# Reshaping a minibinder against an Agromyces DUF5082 protein

The surface this binder covers belongs to a DUF5082 domain-containing protein from Agromyces. It runs along helical stretches joined by a short loop, with leucines, valines and alanines interspersed among charged and polar side chains.

Target sequence: MPPAPTFAPAPADQLAPELLGLDQRIEAVRATAAQTRALLDELPALQHSLPLVGCASWRSAAAEHYEARLEELVSRVGLARSALEQAELELNATLIRLERERDEALAQLVAAPGSGSGPGPGPAPGALGGPTAWGWR

Starting binder, a 73-residue minibinder: MSDERLPALYNALLSFAKRVIRLLRPGNDDEVEEYSSHLEREAGASDPEALIELYAFVVDAILEVARRIIKKI

Folding the sequences together gives this model.
């Protein structure tokens, strides 16, 4: 009985589109997380401006109505801050998961059978090269 | 409060609102311009009540951004 023929590697054909898709999703999640962080960094200035609106010199019953509206708004700003903090946590967790999936797919691609043109091993962890070794070690 | 502080505060808040709207409508400057024009029409008086309404709008927009982020993930 002759030995079974060697087939062309199928995992590389599947892994390359998967890696591209993961890279695109990772970039999108990073961009969204950065914008969410930027909003969170700006919120304290927005919250500080609320007392300036509340210091407006209004007379009589209008002042009571204004203060009630302001108090409600202060509470809603707190809810918005908490919602953004939760969204940032979810984005960062998703980013970690996607990066893990990408690393696993890359490792499978490097180990694929018949991949004589696969990427070489990465640089050794303790290899400190000279100034011209910015590429591979 | 002086009249000069209210317009400056309004303009800073409008700028922040545009950033939030861009997160709701990424890559669509027409929608950002439409929302900005709407905000300008609603708050043209530059009084404290108009500023409270603009703050409320911005806060609601932030809550919607957070909801969409969590749903999309």
């Amino acid at each position: 009985m002759p030995p079974a023929p060697t087939f062309a590697p199928a995992p590389a054909d599947q892994l390359a589109p998967e890696l591209l898709g993961l890279d695109q999703r990772i970039e999108a999640v990073r961009a969204t997380a950065a914008q969410t962080r930027a909003l969170l960094d700006e919120l304290p200035a927005l919250q500080h401006s609320l007392p300036l609106v509340g210091c407006a010199s209004w007379r009589s019953a209008a002042a009571e109505h204004y203060e009630a509206r302001l108090e409600e708004l202060v509470s809603r700003v707190g809810l918005a801050r908490s919602a953004l903090e939760q969204a940032e946590l979810e984005l960062n967790a998703t980013l970690i998961r996607l990066e893990r999936e990408r690393d696993e797919a890359l490792a499978q691609l490097v180990a694929a059978p018949g991949s004589g043109s696969g990427p070489g091993p990465g640089p050794a962890p303790g290899a400190l090269g000279g100034p011209t070794a910015w590429g591979w070690r | 409060m002086s009249d000069e502080r209210l317009p400056a505060l309004y303009n800073a808040l409008l700028s922040f609102a545009k950033r939030v709207i861009r997160l709701l409508r990424p890559g669509n400057d027409d929608e950002v311009e439409e929302y900005s024009s709407h905000l300008e029409r609603e708050a043209g008086a530059s009084d404290p009540e108009a500023l409270i309404e603009l703050y409320a709008f911005v806060v609601d927009a932030i809550l919607e951004v957070a909801r969409r982020i969590i749903k999309k993930i």

The binder lays helices 1 and 3 against this surface. All structures and outcomes here are computed, and none has been tested by experiment. Each round makes replacements in the binder and compares the variant with the current lead, initially the starting design.

## Round 1: L9A/L23R

With L9A/L23R, predicted binding deteriorates relative to the current lead. Both sites lie in helix 1. L9 rests against target S49, which the shorter alanine hardly reaches. R23 keeps the leucine's contacts with target Q35 and L39 but brings a charge near that nonpolar L39. Either replacement could be responsible.

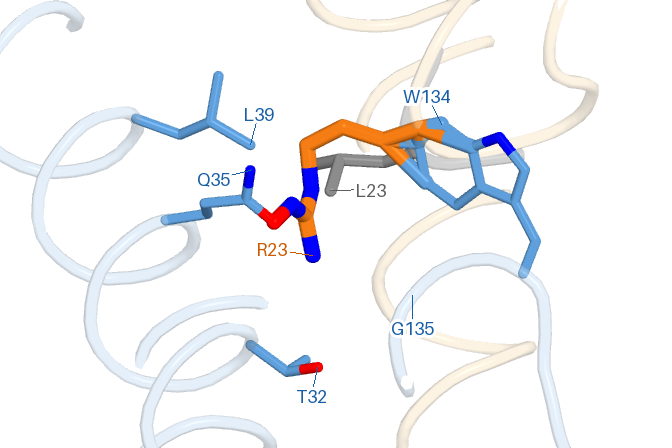
L23R near target T32, Q35 and L39, with the old side chain gray, the new one orange and target residues blue. Each close-up shows one of several predicted models, with close polar atoms joined by dashes; some don't hold up in repeat predictions, and the text doesn't count them.

## Round 2: F16E/A66F

The change F16E/A66F makes the modelled hold on the target far looser. The binder can no longer be placed reliably, so its new contacts are unknown. F16, in helix 1, normally covers target L39, E42 and L46, where glutamate would put a charge beside leucines and another acid. A66, in helix 3, meets target A83 and L84, where a ring may not fit.

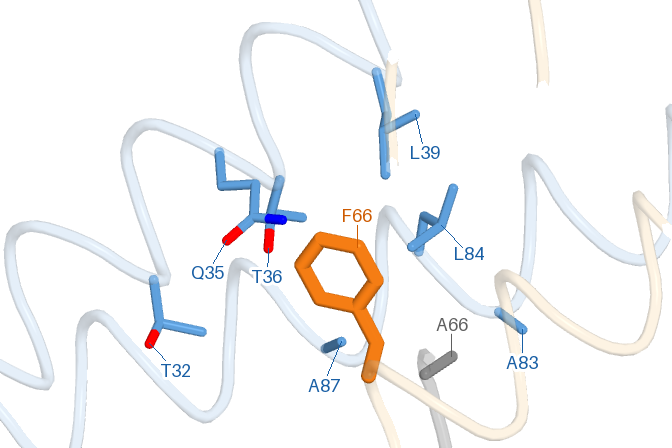
A66F with target A83, L84 and A87.

## Round 3: L23M

The verdict on L23M is improved predicted binding. Methionine touches the same target residues as leucine, Q35 and L39, so the contacts alone do not explain the gain. Its flexible, unbranched chain may settle against them more comfortably. This variant becomes the current lead.

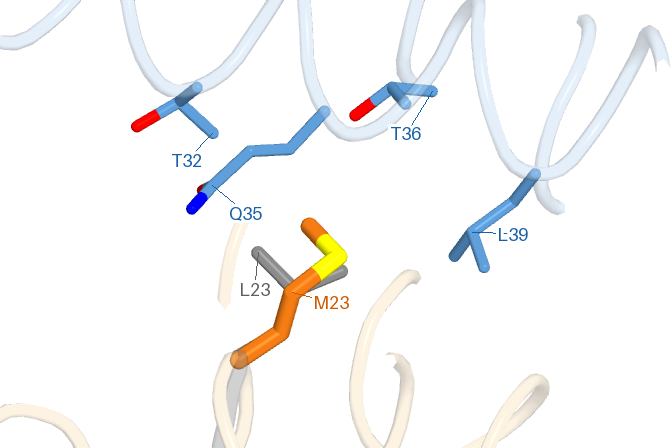
L23M beside target Q35 and L39.

## Round 4: F16Y/M23L

Variant F16Y/M23L roughly matches the current lead in predicted affinity. Tyrosine keeps the phenylalanine's contacts, reaches target L43 and hydrogen-bonds to the backbone of target L39. L23 still meets target Q35 and L39, while binder A66 loses target L84. Since leucine was the poorer choice at 23, a benefit from tyrosine may be offsetting it. Neither replacement is kept.

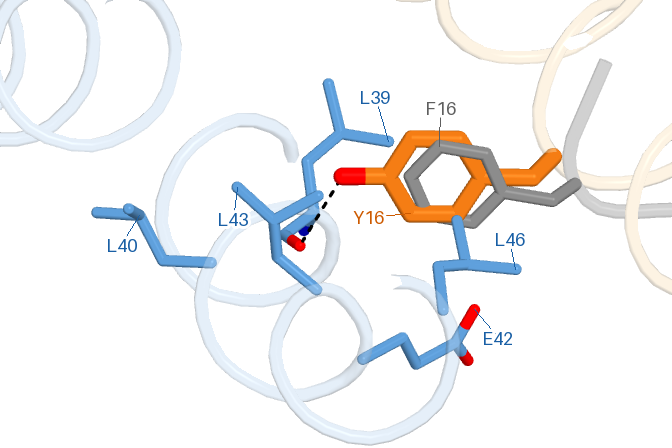
F16Y among target L39, E42, L43 and L46.

## Round 5: M23S

The M23S variant is expected to bind the target worse. Small, polar serine makes no lasting contact where methionine met target Q35 and L39, and binder V20 also loses L39. The likely cost is reduced nonpolar cover over that leucine.

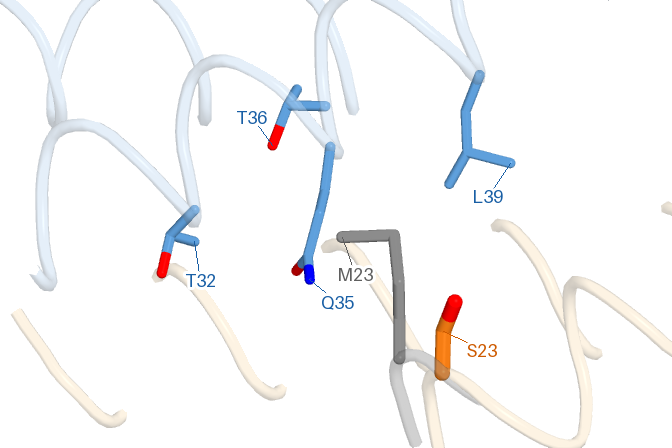
M23S near target Q35 and L39.

## Round 6: M23Y

Introducing M23Y decreases the binder's computed affinity. Tyrosine still reaches target Q35 and L39, but binder R19 and V20 both lose L39. A distant hydrogen bond from the backbone of binder P48 to target Y66 does not compensate. The rigid ring may hold its neighbours away from the target, so filling this site seems to take more than bulk.

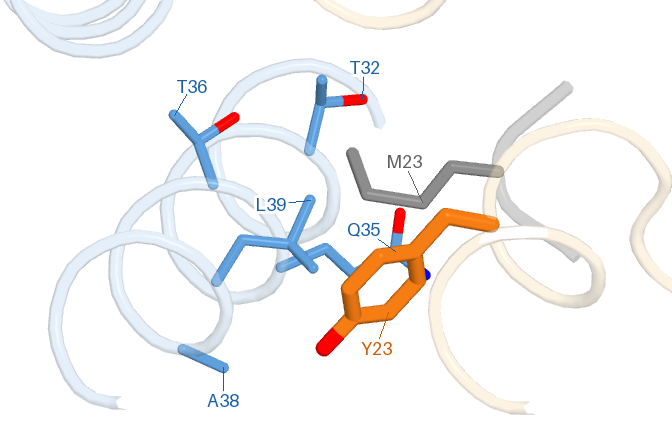
M23Y with target Q35, A38 and L39.

## Round 7: E49T

With E49T, predicted binding stays essentially unchanged. Binder E49, early in helix 3, forms a salt bridge with target R69, whereas threonine only grazes target W58. The bridge appears dispensable, perhaps because water competes well for charged groups. The current lead retains E49.

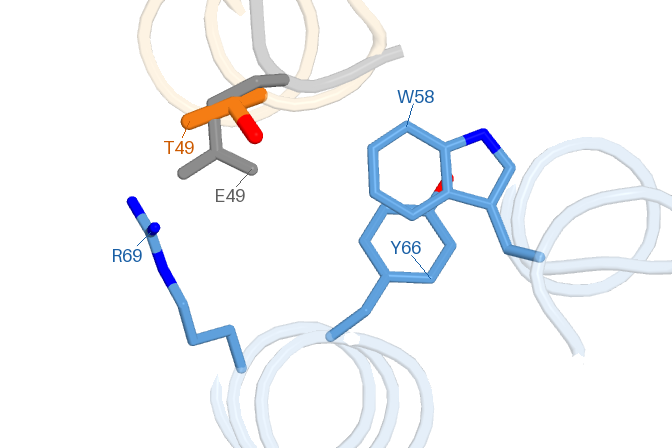
E49T near target W58, Y66 and R69.

## Round 8: I69L/I70T

The change I69L/I70T loosens the predicted hold greatly. Near the end of helix 3, I69 spans target T32, A87 and L91, but leucine keeps only A87. I70 lies against target Q86 and A87, while threonine just brushes A87 and E90. This end probably depends on well-fitted nonpolar side chains, though the two effects cannot be separated.

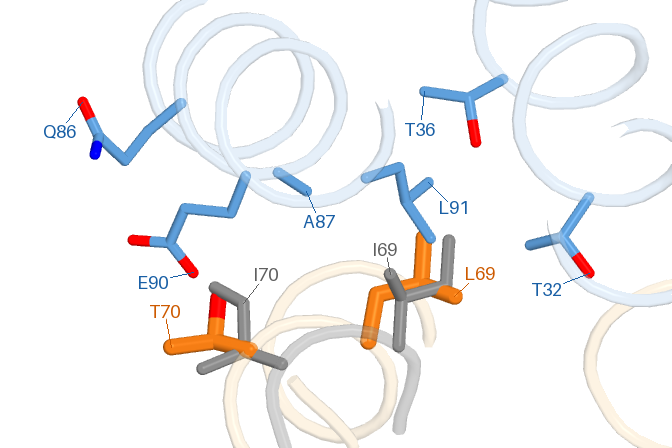
I69L/I70T with target T32, Q86, A87, E90 and L91.

## Round 9: M23L/E49D

The verdict on M23L/E49D is sharply reduced predicted binding. Leucine meets target T32 as well as Q35 and L39. The shorter aspartate gives up the salt bridge, barely reaching target Y66 and R69. Losing methionine should cost something, but threonine dropped the same bridge harmlessly, so the contacts leave the size of this fall unexplained.

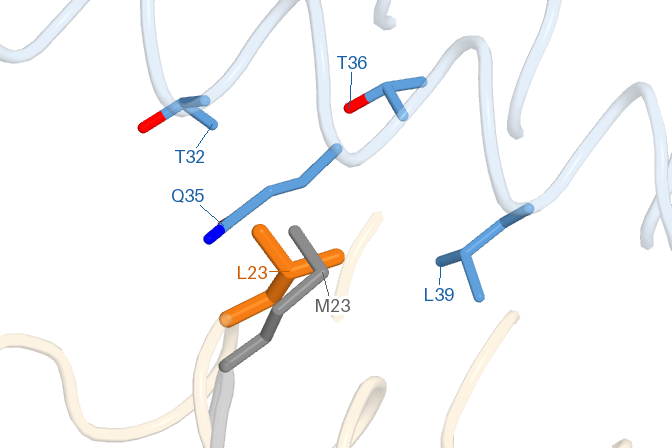
M23L beside target T32, Q35 and L39.

## Round 10: F16Y/R19K

Variant F16Y/R19K has higher predicted affinity than the current lead. Y16 again adds target L43 and a hydrogen bond to the L39 backbone, this time with M23 present. K19, also in helix 1, preserves the salt bridge to target E42 and lies against that residue instead of L39. Binder I70 gains target E90. The result fits the hint from round 4 that tyrosine helps, although lysine may contribute. Both are carried forward.

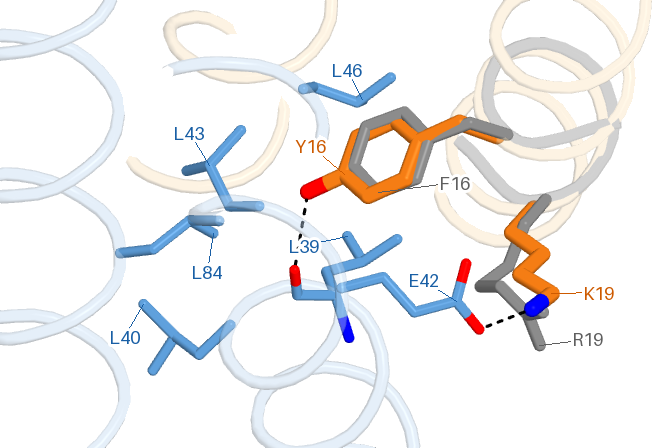
F16Y/R19K with target L39, E42, L43 and L46.

## Round 11: R5Y/M23T

The R5Y/M23T variant is predicted to bind about as well as the current lead. Early in helix 1, R5 only skims target L52, while tyrosine rests on it and hydrogen-bonds to the backbones of target L52 and A56. T23 keeps target L39 but loses Q35. A gain at one end of the helix may balance a loss at the other. Neither replacement is adopted.

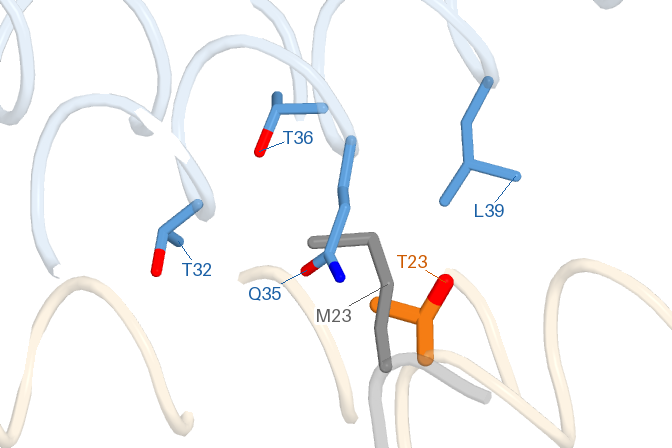
M23T near target Q35 and L39.

## Round 12: A56E/I62T

Introducing A56E/I62T increases predicted affinity. In helix 3, binder A56 scarcely reaches target L73, whereas glutamate lies against it and forms a salt bridge with target R69. T62 preserves the isoleucine's contacts with target A80 and L84. Binder Y55 gains target V53, while Y16 loses target E42 and its hydrogen bond to L39.

Glutamate is a plausible source of the gain, since its carbon stem can cover a leucine while its tip meets an arginine, but it is never tested alone. Both replacements enter the current lead.

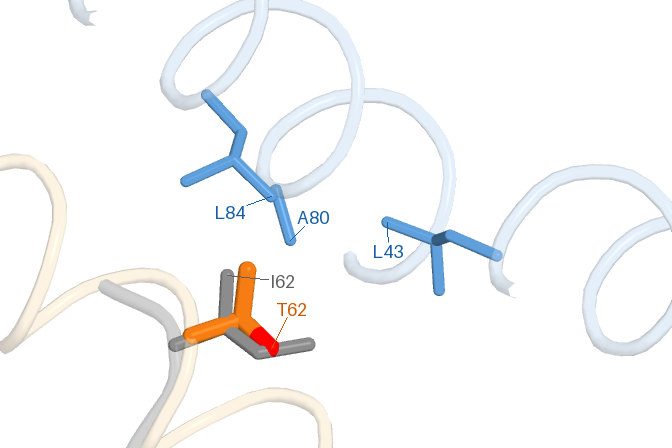
I62T with target L43, A80 and L84.

## Round 13: V59A

With V59A, modelled binding remains about the same. Midway along helix 3, alanine keeps target R76 and V77 but loses L73. Salt bridges appear from binder E49 to target R69 and from E56 to target R76, possibly making up for the smaller side chain. V59 stays.

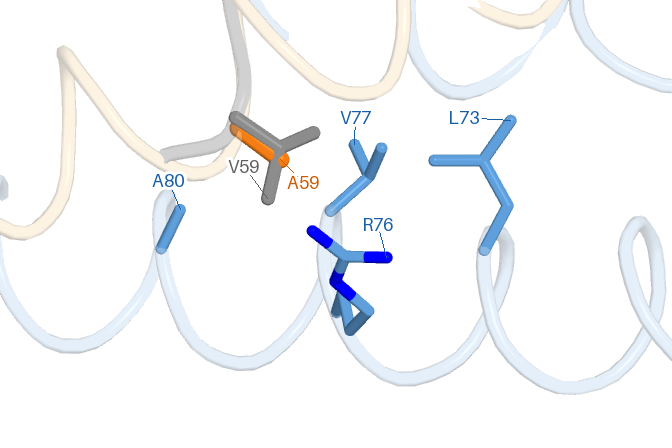
V59A among target L73, R76, V77 and A80.

## Round 14: A12G/I73L

The change A12G/I73L leaves the predicted hold neither tighter nor looser. In helix 1, alanine and glycine alike only graze target E42 and L46. At the binder's final residue, leucine meets target E90, L91 and T94 just as isoleucine does. Binder E49 regains its bridge to target R69. The similar contacts fit the similar outcome, and the current lead stands.

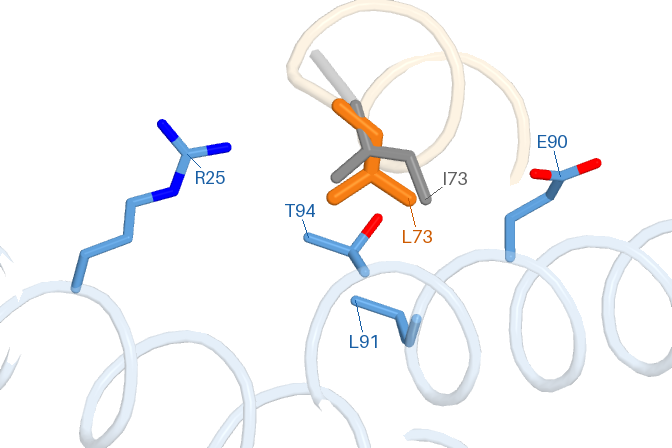
I73L with target E90, L91 and T94.

## Round 15: L9I

The verdict on L9I is essentially unchanged predicted binding. Isoleucine reaches target L52 and V53 in addition to S49, and binder L6 gains V53. However, binder P48 shifts from target W58 to A56 and S57, binder I52 loses target Y66, and Y55 loses target V53. The contacts seem redistributed with no net benefit, and L9 is retained.

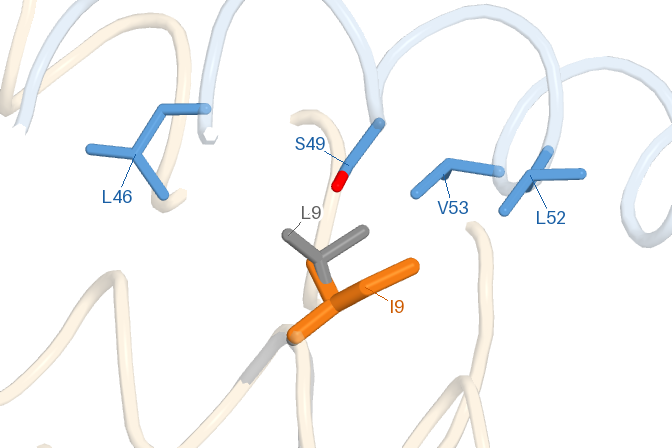
L9I near target S49, L52 and V53.

## Round 16: L9I/I73L

Variant L9I/I73L is about level with the current lead in computed affinity. I9 again extends to target L52 and V53, with the same shift of binder P48, and L73 keeps target E90, L91 and T94. Both sites appear to accept either isomer, so nothing is carried forward.

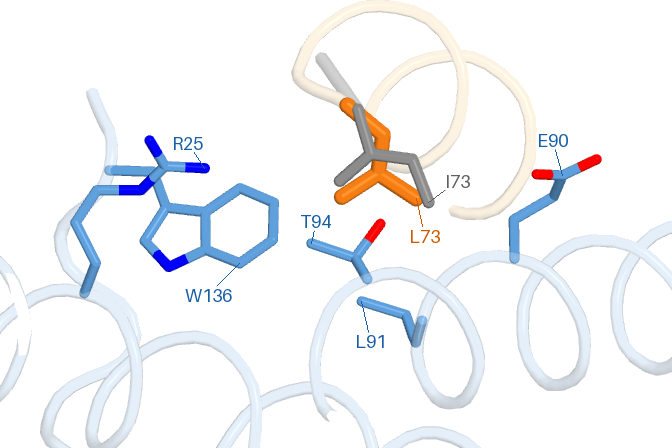
I73L beside target R25, E90, L91 and T94.

## Round 17: V20A/V65L

The V20A/V65L variant is expected to bind much like the current lead. Shortening V20 in helix 1 leaves only a glancing contact with target L39. In helix 3, L65 trades a faint contact with target L84 for one with L39, and binder Y55 gains a hydrogen bond to target L50's backbone. Valine at 20 appears not to be essential in this combination, but neither replacement is kept.

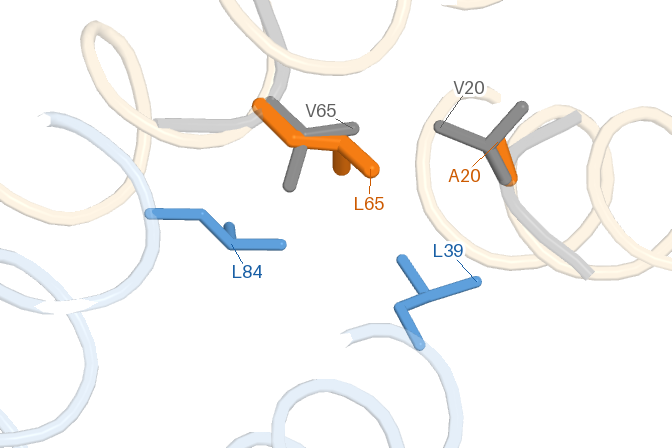
V20A/V65L with target L39 and L84.

## Round 18: S37R/I52M

Introducing S37R/I52M leaves predicted affinity about where it was. Position 37, in helix 2, has no stable target contact with either side chain. In helix 3, M52 keeps the isoleucine's contacts with target V53, Y66 and L70 and adds R69. This patch seems to accommodate either nonpolar shape, and the current lead is unchanged.

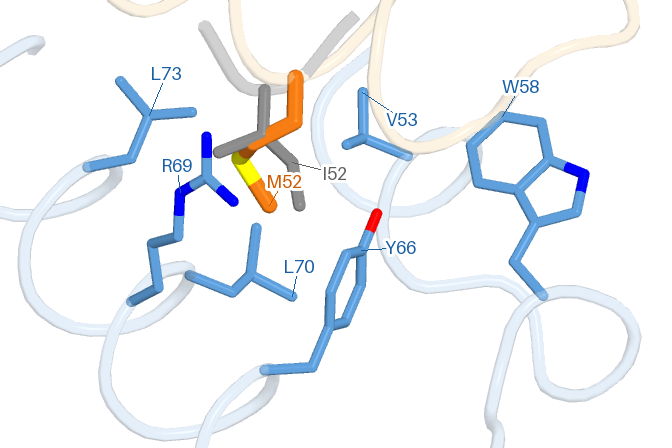
I52M among target V53, Y66, R69 and L70.

## The final design

The best design is the one from round 12, carrying F16Y/R19K/L23M/A56E/I62T. It is predicted to bind far better than the starting design, and its interface is modelled with confidence.

Final sequence: MSDERLPALYNALLSYAKKVIRMLRPGNDDEVEEYSSHLEREAGASDPEALIELYEFVVDATLEVARRIIKKI

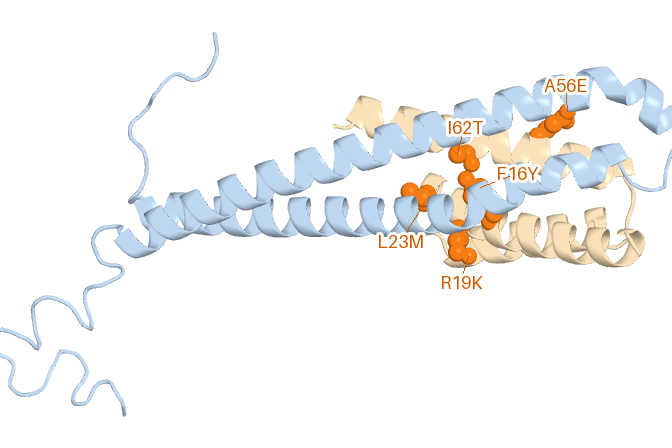
The final complex, with the target pale blue, the binder pale orange and side chains that differ from the start as orange spheres.

## What this target wants from a binder

The predictions favor nonpolar cover along both target helices. On helix 1 of the binder, an aromatic residue at 16 covers target L39, L43 and L46. Tyrosine is the likely preference, although its hydrogen bond does not persist in the final model. Methionine is favored at 23, against target Q35 and L39, over leucine, serine or tyrosine. Position 9 accepts leucine or isoleucine.

On helix 3, the models favor keeping the isoleucines at 69 and 70, around target A87. Position 52 takes isoleucine or methionine, and the terminal position 73 takes isoleucine or leucine. Binder L13, Y55 and L63 also sit in the interface, but their preferences are untested.

The favored design pairs charges alongside this nonpolar surface: binder K19 with target E42, E56 with target R69, and D60 with target R76. An extra bridge from E49 brings no clear predicted gain.

The combinations to avoid are F16E/A66F, I69L/I70T, M23L/E49D and, less severely, L9A/L23R. Each is predicted to weaken binding as a pair, so the blame cannot rest on one member alone.